Engineer: The target is the transcription regulator AsnC/Lrp ligand binding domain-containing protein from Actinomycetes: MIRGFYTDLDPVAVGLPLQAMIAVNLQSSARGRIRNFIQQIRRKPQVMDVYFLAGPDDFILHVAARDTEDLRSFVVENLNADADVAGTQTSLIFEHLRGAAPL

The starting antibody Fv, numbered sequentially along each chain, is: VH: EVQLVQSGAEVKKPGASVKVSCKASGYNVTNFYIHWVRQAPGQGLEWIGGISPFDGDTVYRRKFQGRVTMTADTSTSTVYMELSSLRSEDTAVYYCAREFIRSPFGVWGQGTLVTVSS VL: DVQVTQSPSSLSASVGDRVTITCRSSQSIEDDDEPSYLSWYLHKPGKAPQLLIYEISNRASGVPDRFSGSGSGTDFTLTISSLQPEDFATYYCMQFYGDSVTFGQGTKVEIK

Co-folded model of the target and the binder:
């Protein structure tokens, strides 16, 4: 079953060659508000995807950035500066490949 | 040290346009939306619209669509709001404000008085 | 269009009084698909507005304990437990919904 057709923009082609996964943990007191956090962080144009997790991290952001300074400032200003964020862990993506199988 | 500094007061005639600037410092301007809010004499706060300096995406209050244009110059960390076809009821103090996640307008510019009179 | 209505439009009070301002919105803050939150601002003539409360009940940095917010759904309240001389100002609630912002019409708090 085909679920839909979407434009898949290449971040490098639009001047955003760095990609990262950012694992985010919220303060215990803020976890009741995690849906609001996700809804608001999704508005950031650097955020390609958000993964809400059942494991030790609350969610992971897939982000694209122009360079390392812009990536660093995104993490500091949008995540670390938020009093509800307990911690972040940034992992650079060297390559992102779509699976070959259509499902 | 996060600051928004706006351009100076303007006096305009009906039918003209005005362009107000808002220069950001102390942070990366591409990380946050900038909104514009005005207050006419004797009136409450009125939202005009907002812009993402990252990609130039805008949202305007319906009342202002067709008359307002917001732009950003990330090389100077400056956002602009241009309001055209000015009327006397557009006389107001215009503020820019930075949207912070879940704390929407914690940082404001000092305000720019725009006076529209014949 | 979201409509946000404050009550009362104005009030007179003395230093030390408990003041309650209400805010009602035509759009419930409980929406799974859209960013939706409510905040409160203080505004004095000649100054920029000042954020007091965000996400219904969280005090902004530097805001005194006498300010508190509560509410849910469409009904929200700002309370000043013991009014101080610097609290005479106009207060606004604001709802952010989706990508749009709506301010209430304001509540002017006057001495006496």
């Amino acid at each position: 079953m085909i679920r839909g057709f979407y434009t898949d923009l290449d971040p490098v082609a639009v001047g955003l060659p760095l990609q990262a996964m950012i694992a985010v943990n919220l303060q215990s007191s803020a976890r009741g508000r995690i849906r609001n956090f996700i809804q608001q962080i999704r508005r950031k144009p650097q955020v390609m995807d958000v993964y809400f997790l059942a494991g030790p991290d609350d969610f992971i952001l897939h982000v694209a950035a122009r360079d390392t300074e812009d990536l660093r400032s995104f993490v500091v200003e949008n995540l670390n500066a938020d009093a509800d964020v307990a911690g972040t862990q940034t992992s650079l993506i060297f390559e992102h490949l779509r699976g070959a199988a259509p499902l | 040290e996060v600051q928004l500094v706006q351009s100076g007061a303007e006096v305009k005639k009906p039918g003209a346009s005005v362009k107000v600037s808002c220069k950001a410092s102390g942070y990366n301007v591409t990380n946050f939306y900038i909104h514009w809010v005005r207050q006419a004499p004797g009136q409450g706060l009125e939202w005009i619209g907002g812009i993402s300096p990252f990609d130039g995406d805008t949202v305007y209050r319906r009342k202002f669509q067709g008359r307002v244009t917001m732009t950003a110059d990330t090389s100077t960390s400056t956002v602009y709001m241009e309001l055209s076809s000015l009327r006397s009821e557009d006389t107001a103090v215009y503020y820019c404000a930075r949207e912070f996640i879940r704390s929407p307008f914690g940082v404001w510019g000092q305000g720019t008085l725009v006076t529209v009179s014949s | 269009d979201v409509q946000v209505t404050q009550s009362p439009s104005s009030l007179s009070a003395s230093v030390g009084d408990r003041v309650t301002i209400t805010c009602r919105s035509s759009q419930s803050i409980e929406d799974d698909d859209e960013p939706s939150y409510l905040s409160w601002y203080l505004h004095k003539p000649g100054k920029a507005p000042q954020l007091l409360i965000y996400e219904i009940s969280n005090r902004a940095s530097g805001v005194p304990d006498r300010f508190s917010g509560s509410g849910s759904g469409t009904d929200f309240t700002l309370t000043i437990s013991s009014l101080q001389p610097e609290d005479f100002a106009t207060y606004y609630c604001m709802q952010f919904y989706g990508d749009s912002v709506t301010f209430g019409q304001g509540t002017k708090v006057e001495i006496k």

Analyst: Every structure and binding effect here is computed, not measured.

Engineer: How would binding shift with F to Q at VH position 32 and D to L at VL position 33?

Analyst: It would likely weaken sharply, so the starting design remains our reference. VH F32 rests against target E77 and N78, while VL D33 only grazes target Q39. The candidate has no reliable pose, so lost aromatic packing is just a possible cause.

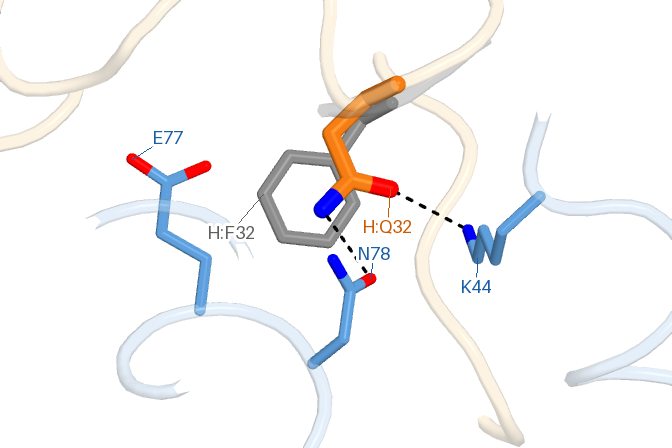
F to Q at VH position 32 near target K44, E77 and N78, with the old side chain gray, the new orange and target residues blue. Each close-up shows one of several predicted models, with close polar atoms joined by dashes; the text follows the consensus of the predictions, so the two can differ.

Engineer: Quick check on N to L at VH position 31 and I to W at VH position 101: gain, loss, or wash?

Analyst: A large predicted loss. VH N31 hydrogen-bonds to target K44, Q46, S73 and E77, and VH I101 lies against target Q40 and I41. Leucine's side chain cannot hydrogen-bond and tryptophan may crowd its site, but no dependable structure emerges to show either effect.

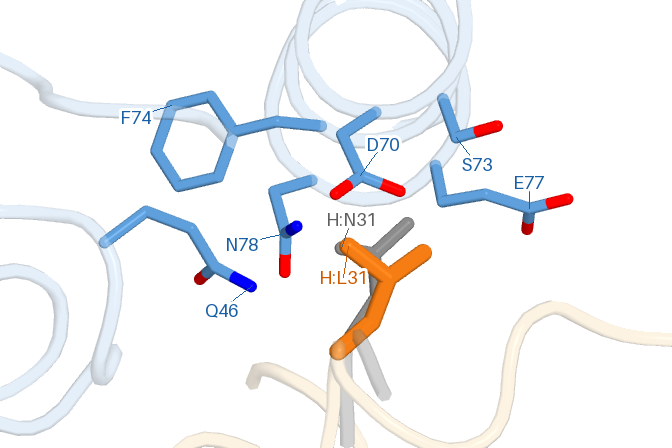
N to L at VH position 31, with target Q46, S73 and E77.

Engineer: True or false: N to L at VH position 31 with D to G at VL position 32 binds less tightly than the reference.

Analyst: True, it is predicted to bind far less tightly. VL D32 has a backbone hydrogen bond to target Q39, but the new contacts are uncertain. Both candidates carrying VH L31 fare badly, which points toward losing the asparagine's polar network.

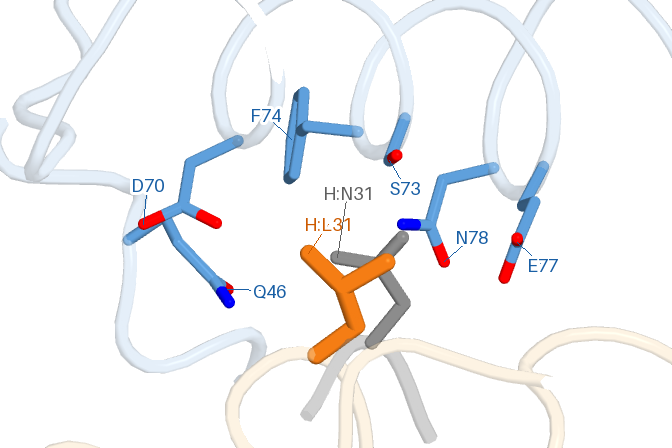
N to L at VH position 31, among target Q46, D70, S73 and E77.

Engineer: What would Y to E at VH position 33 and D to I at VH position 55 do to binding?

Analyst: It would probably not shift, so the reference stays. VH 33 trades a glancing contact with target R43 for target M1 and I2, and VH 55 moves from target P45 to Y6. Salt bridges to target R43 and R33 disappear, perhaps offsetting the new contacts.

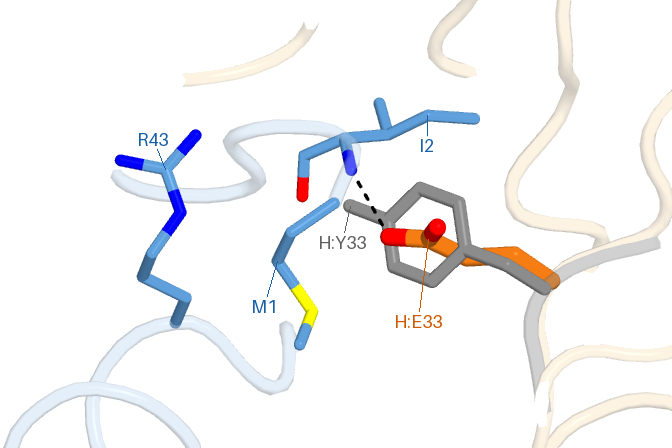
Y to E at VH position 33, with target M1, I2 and R43.

Engineer: N to Q at VH position 28 and F to A at VH position 54: gain, loss, or wash?

Analyst: A heavy loss, as modelled. VH N28 hydrogen-bonds to target D70, S73 and E77, while VH F54 covers target L16, P45 and Q46. Glutamine may overreach and alanine removes the ring, though the candidate cannot be placed confidently enough to tell which matters.

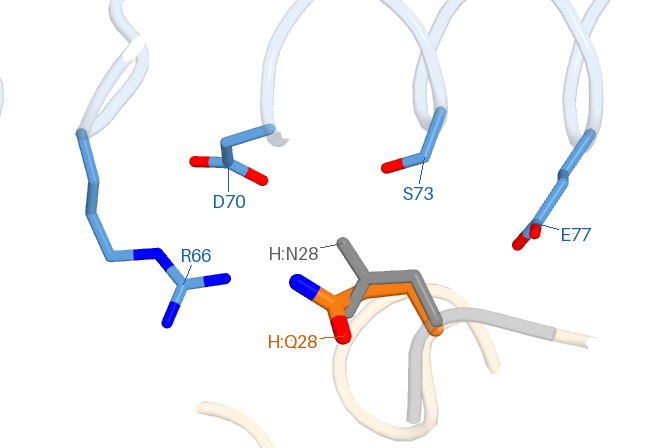
N to Q at VH position 28, with target D70, S73 and E77.

Engineer: True or false: Y to K at VH position 33 with N to W at VL position 58 weakens binding.

Analyst: False; predicted binding is roughly equal, and neither is kept. VL W58 leans on target R33, which the asparagine only brushed. VH K33 loses the tyrosine's faint contact with target R43, and VH E99 loses its salt bridge there, so the changes may cancel.

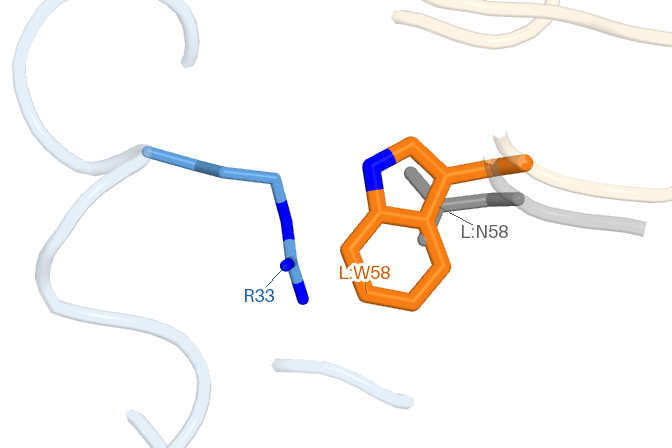
N to W at VL position 58, beside target R33.

Engineer: How would binding respond to R to H at VH position 102 and S to L at VL position 100?

Analyst: It would probably strengthen, making this the reference. In CDR-H3, VH R102 forms salt bridges with target D82 and D84 but sits near positively charged target R33. Histidine hydrogen-bonds to D82 and plausibly eases that repulsion. VL 100 has no lasting contact either way, yet neighboring VL D99 gains a salt bridge to target R43, so either mutation could contribute.

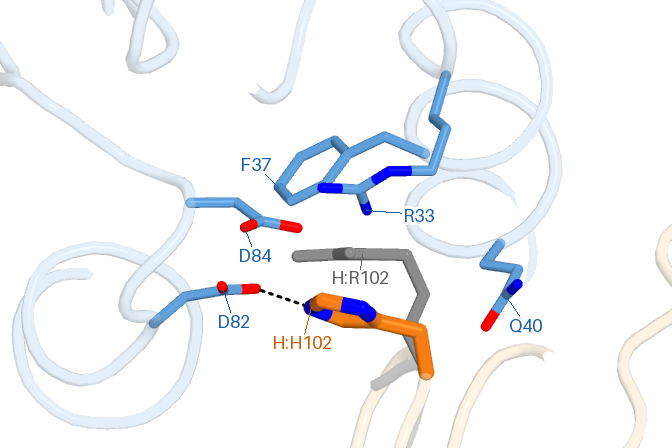
R to H at VH position 102, with target R33, D82 and D84.

Engineer: Gain, loss, or wash for T to I at VH position 30 and D to N at VH position 55?

Analyst: A predicted gain, and both carry forward. VH I30 keeps the backbone hydrogen bond to target Q46 and adds packing against target D70. VH N55 settles onto target P45, which the aspartate scarcely reached. A neutral side chain may suit proline's nonpolar ring better, though the mutations' effects cannot be separated.

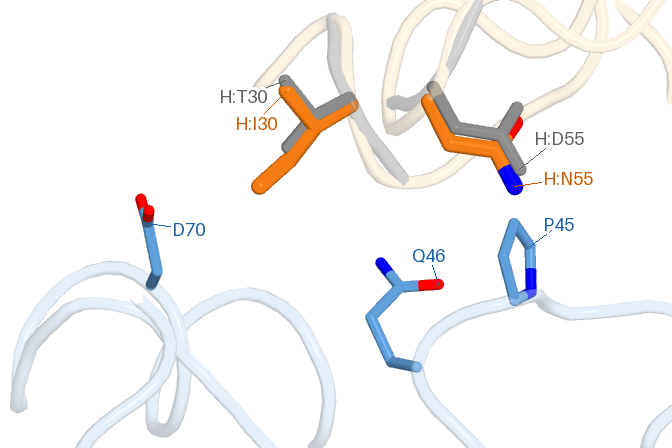
T to I at VH position 30 and D to N at VH position 55, with target P45, Q46 and D70.

Engineer: True or false: N to R at VH position 28 with E to Q at VH position 99 loosens binding.

Analyst: True, by a wide computed margin. VH R28 makes salt bridges to target E69 and D70, but gives up the hydrogen bond to target S73 and approaches positive target R66. VH Q99 drops the salt bridge to target R43, and VH Y33 and VL F96 lose their packing there. A new bridge from VL E34 to R43 apparently cannot compensate.

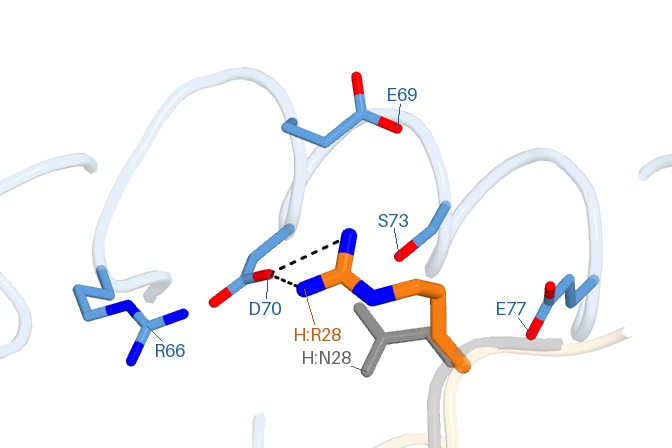
N to R at VH position 28, with target R66, E69, D70 and S73.

Engineer: How would binding change with N to K at VH position 28 and F to E at VL position 96?

Analyst: It would likely weaken greatly. VH K28 pairs with target D70 but loses the hydrogen bond to target S73. VL E96 replaces aromatic packing on target R43 with a salt bridge, and VH Y33 and N55 lose packing too. Charge pairing seems a poor substitute for the earlier fit.

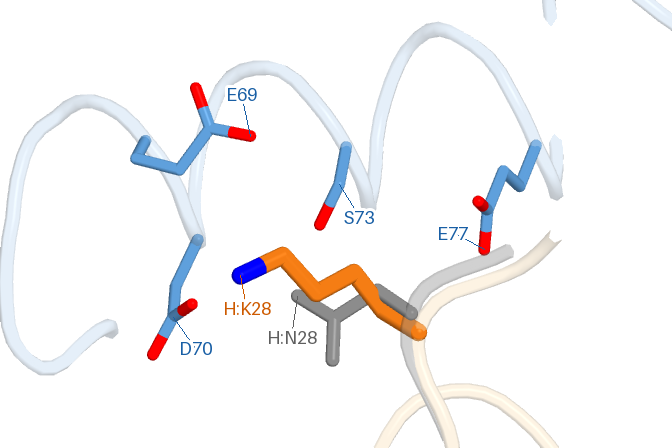
N to K at VH position 28, with target E69, D70 and S73.

Engineer: Quick check on D to L at VL position 32 and S to L at VL position 36: gain, loss, or wash?

Analyst: A predicted wash, leaving the reference unchanged. Their backbone hydrogen bonds to target Q39 and N36 vanish, and neither leucine finds a stable partner, although VL Y37 picks up the backbone of target N36. These CDR-L1 contacts look dispensable.

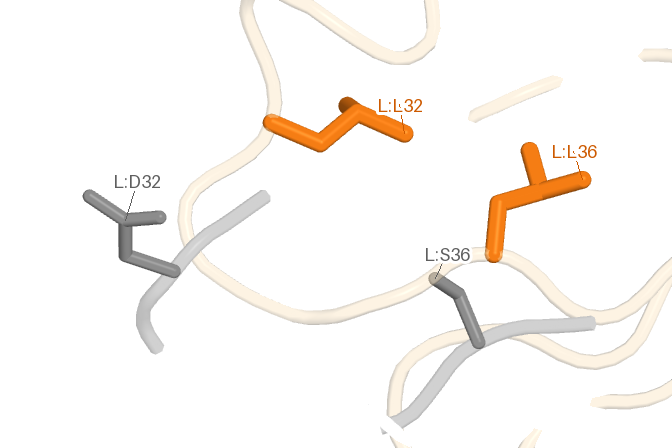
D to L at VL position 32 and S to L at VL position 36, with the old binder overlaid on the new pose and no target residue near enough to draw.

Engineer: True or false: F to H at VH position 32 with D to E at VL position 32 binds less tightly.

Analyst: False; modelled binding is about equal, so the reference holds. VH H32 preserves packing against target E77 and adds a hydrogen bond to it. VL E32 exchanges the bond to target Q39 for contact with target R35. Given the earlier glutamine candidate, a ring may be what counts at VH 32.

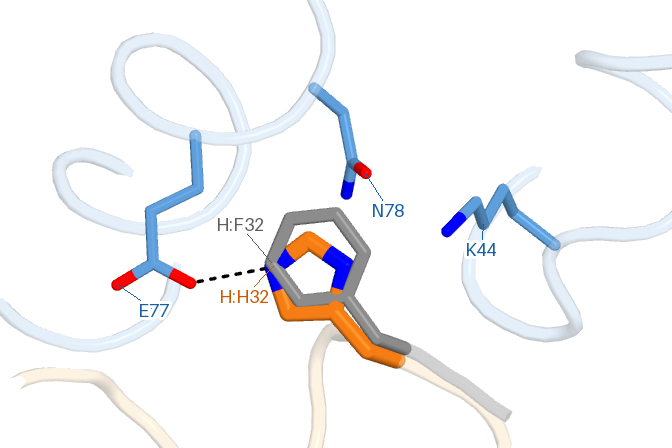
F to H at VH position 32, with target K44, E77 and N78.

Engineer: Where would binding go with S to I at VH position 52 and P to V at VL position 35?

Analyst: It would probably tighten, and this becomes the reference. VH I52 presses on target P45, which serine hardly touched, plausibly improving the nonpolar fit. VL V35 largely gives up proline's packing on target Q39, Q40 and R43, while VH I101 shifts from target Q40 to N78, A81 and D82. The benefit could also come from that rearrangement.

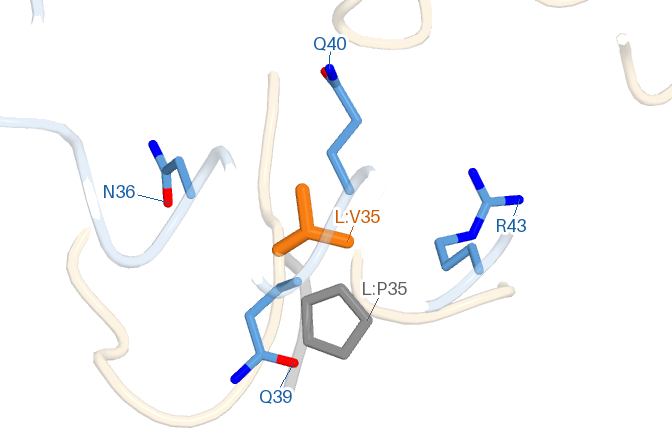
P to V at VL position 35, with target Q39, Q40 and R43.

Engineer: N to Y at VH position 31 and I to R at VH position 101: gain, loss, or wash?

Analyst: An expected loss. VH Y31 packs against target Q46, S73 and E77 instead of hydrogen-bonding to them, and bonds to target D70, while VH N28 loses its bonds to D70 and S73. VH R101 swaps isoleucine's packing for salt bridges with target D82 and D84, but nears target R33. Both the disturbed network and charge repulsion could hurt.

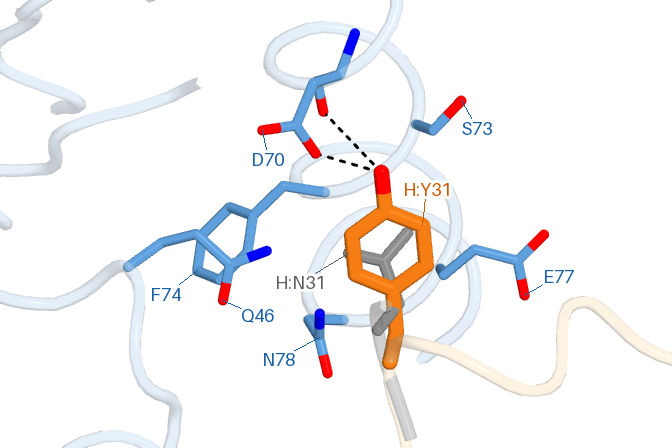
N to Y at VH position 31, with target Q46, D70, S73 and E77.

Engineer: True or false: N to S at VH position 28 with I to F at VH position 101 weakens binding.

Analyst: True, predicted binding is much weaker. VH S28 hydrogen-bonds to target E77 but no longer to D70 or S73. VH F101 retains isoleucine's partners and adds target Q40. That casts suspicion on the shorter serine, though a cost from the bulkier ring remains possible.

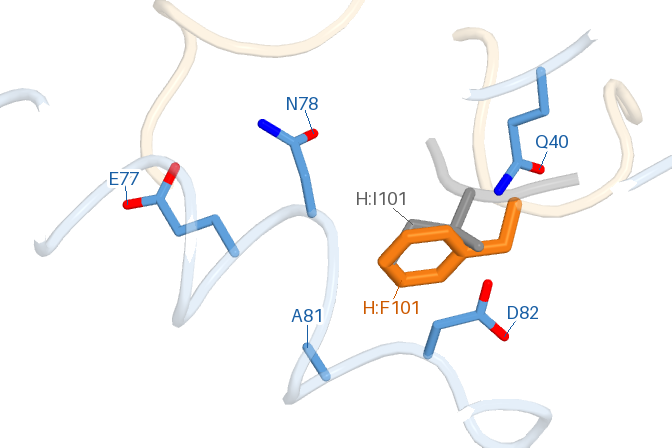
I to F at VH position 101, with target Q40, N78, A81 and D82.

Engineer: Which design comes out best overall?

Analyst: The one carrying VH I30, I52, N55 and H102 with VL V35 and L100. It is predicted to bind far better than the start, with a confidently modelled interface: VH: EVQLVQSGAEVKKPGASVKVSCKASGYNVINFYIHWVRQAPGQGLEWIGGIIPFNGDTVYRRKFQGRVTMTADTSTSTVYMELSSLRSEDTAVYYCAREFIHSPFGVWGQGTLVTVSS VL: DVQVTQSPSSLSASVGDRVTITCRSSQSIEDDDEVSYLSWYLHKPGKAPQLLIYEISNRASGVPDRFSGSGSGTDFTLTISSLQPEDFATYYCMQFYGDLVTFGQGTKVEIK

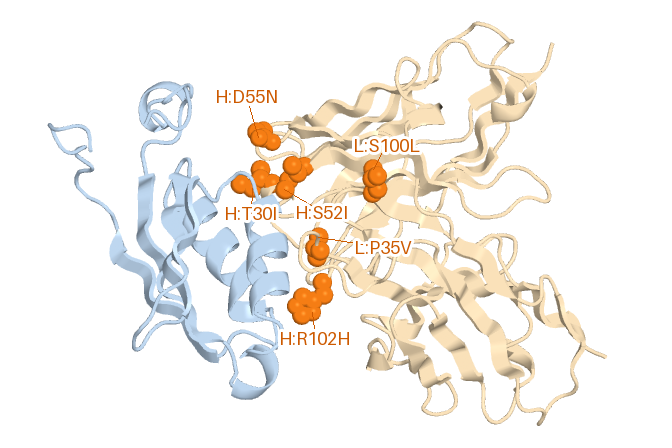
The final complex, with the target pale blue, the binder pale orange and side chains that differ from the start as orange spheres.

Engineer: What does this target want from a binder?

Analyst: The predictions favor asparagines at VH 28 and 31, hydrogen-bonding to the target helix bearing D70, S73 and E77 and to nearby target Q46. Beside them, they favor isoleucine at VH 30 and a ring at VH 32. Target P45 appears to suit uncharged packing from VH I52, F54 and N55. Target R43 is held by both acids and rings: VH E99 and Y33, and VL D99 and F96. Near target D82, the favored pair is VH I101 and H102, while VL 32 and 36 look tolerant.

The predictions argue against replacing VH N28 or N31, putting arginine near target R33, or sacrificing fitted hydrogen bonds and packing merely to add salt bridges. Because every mutation comes with a partner, these single-position preferences remain inferences.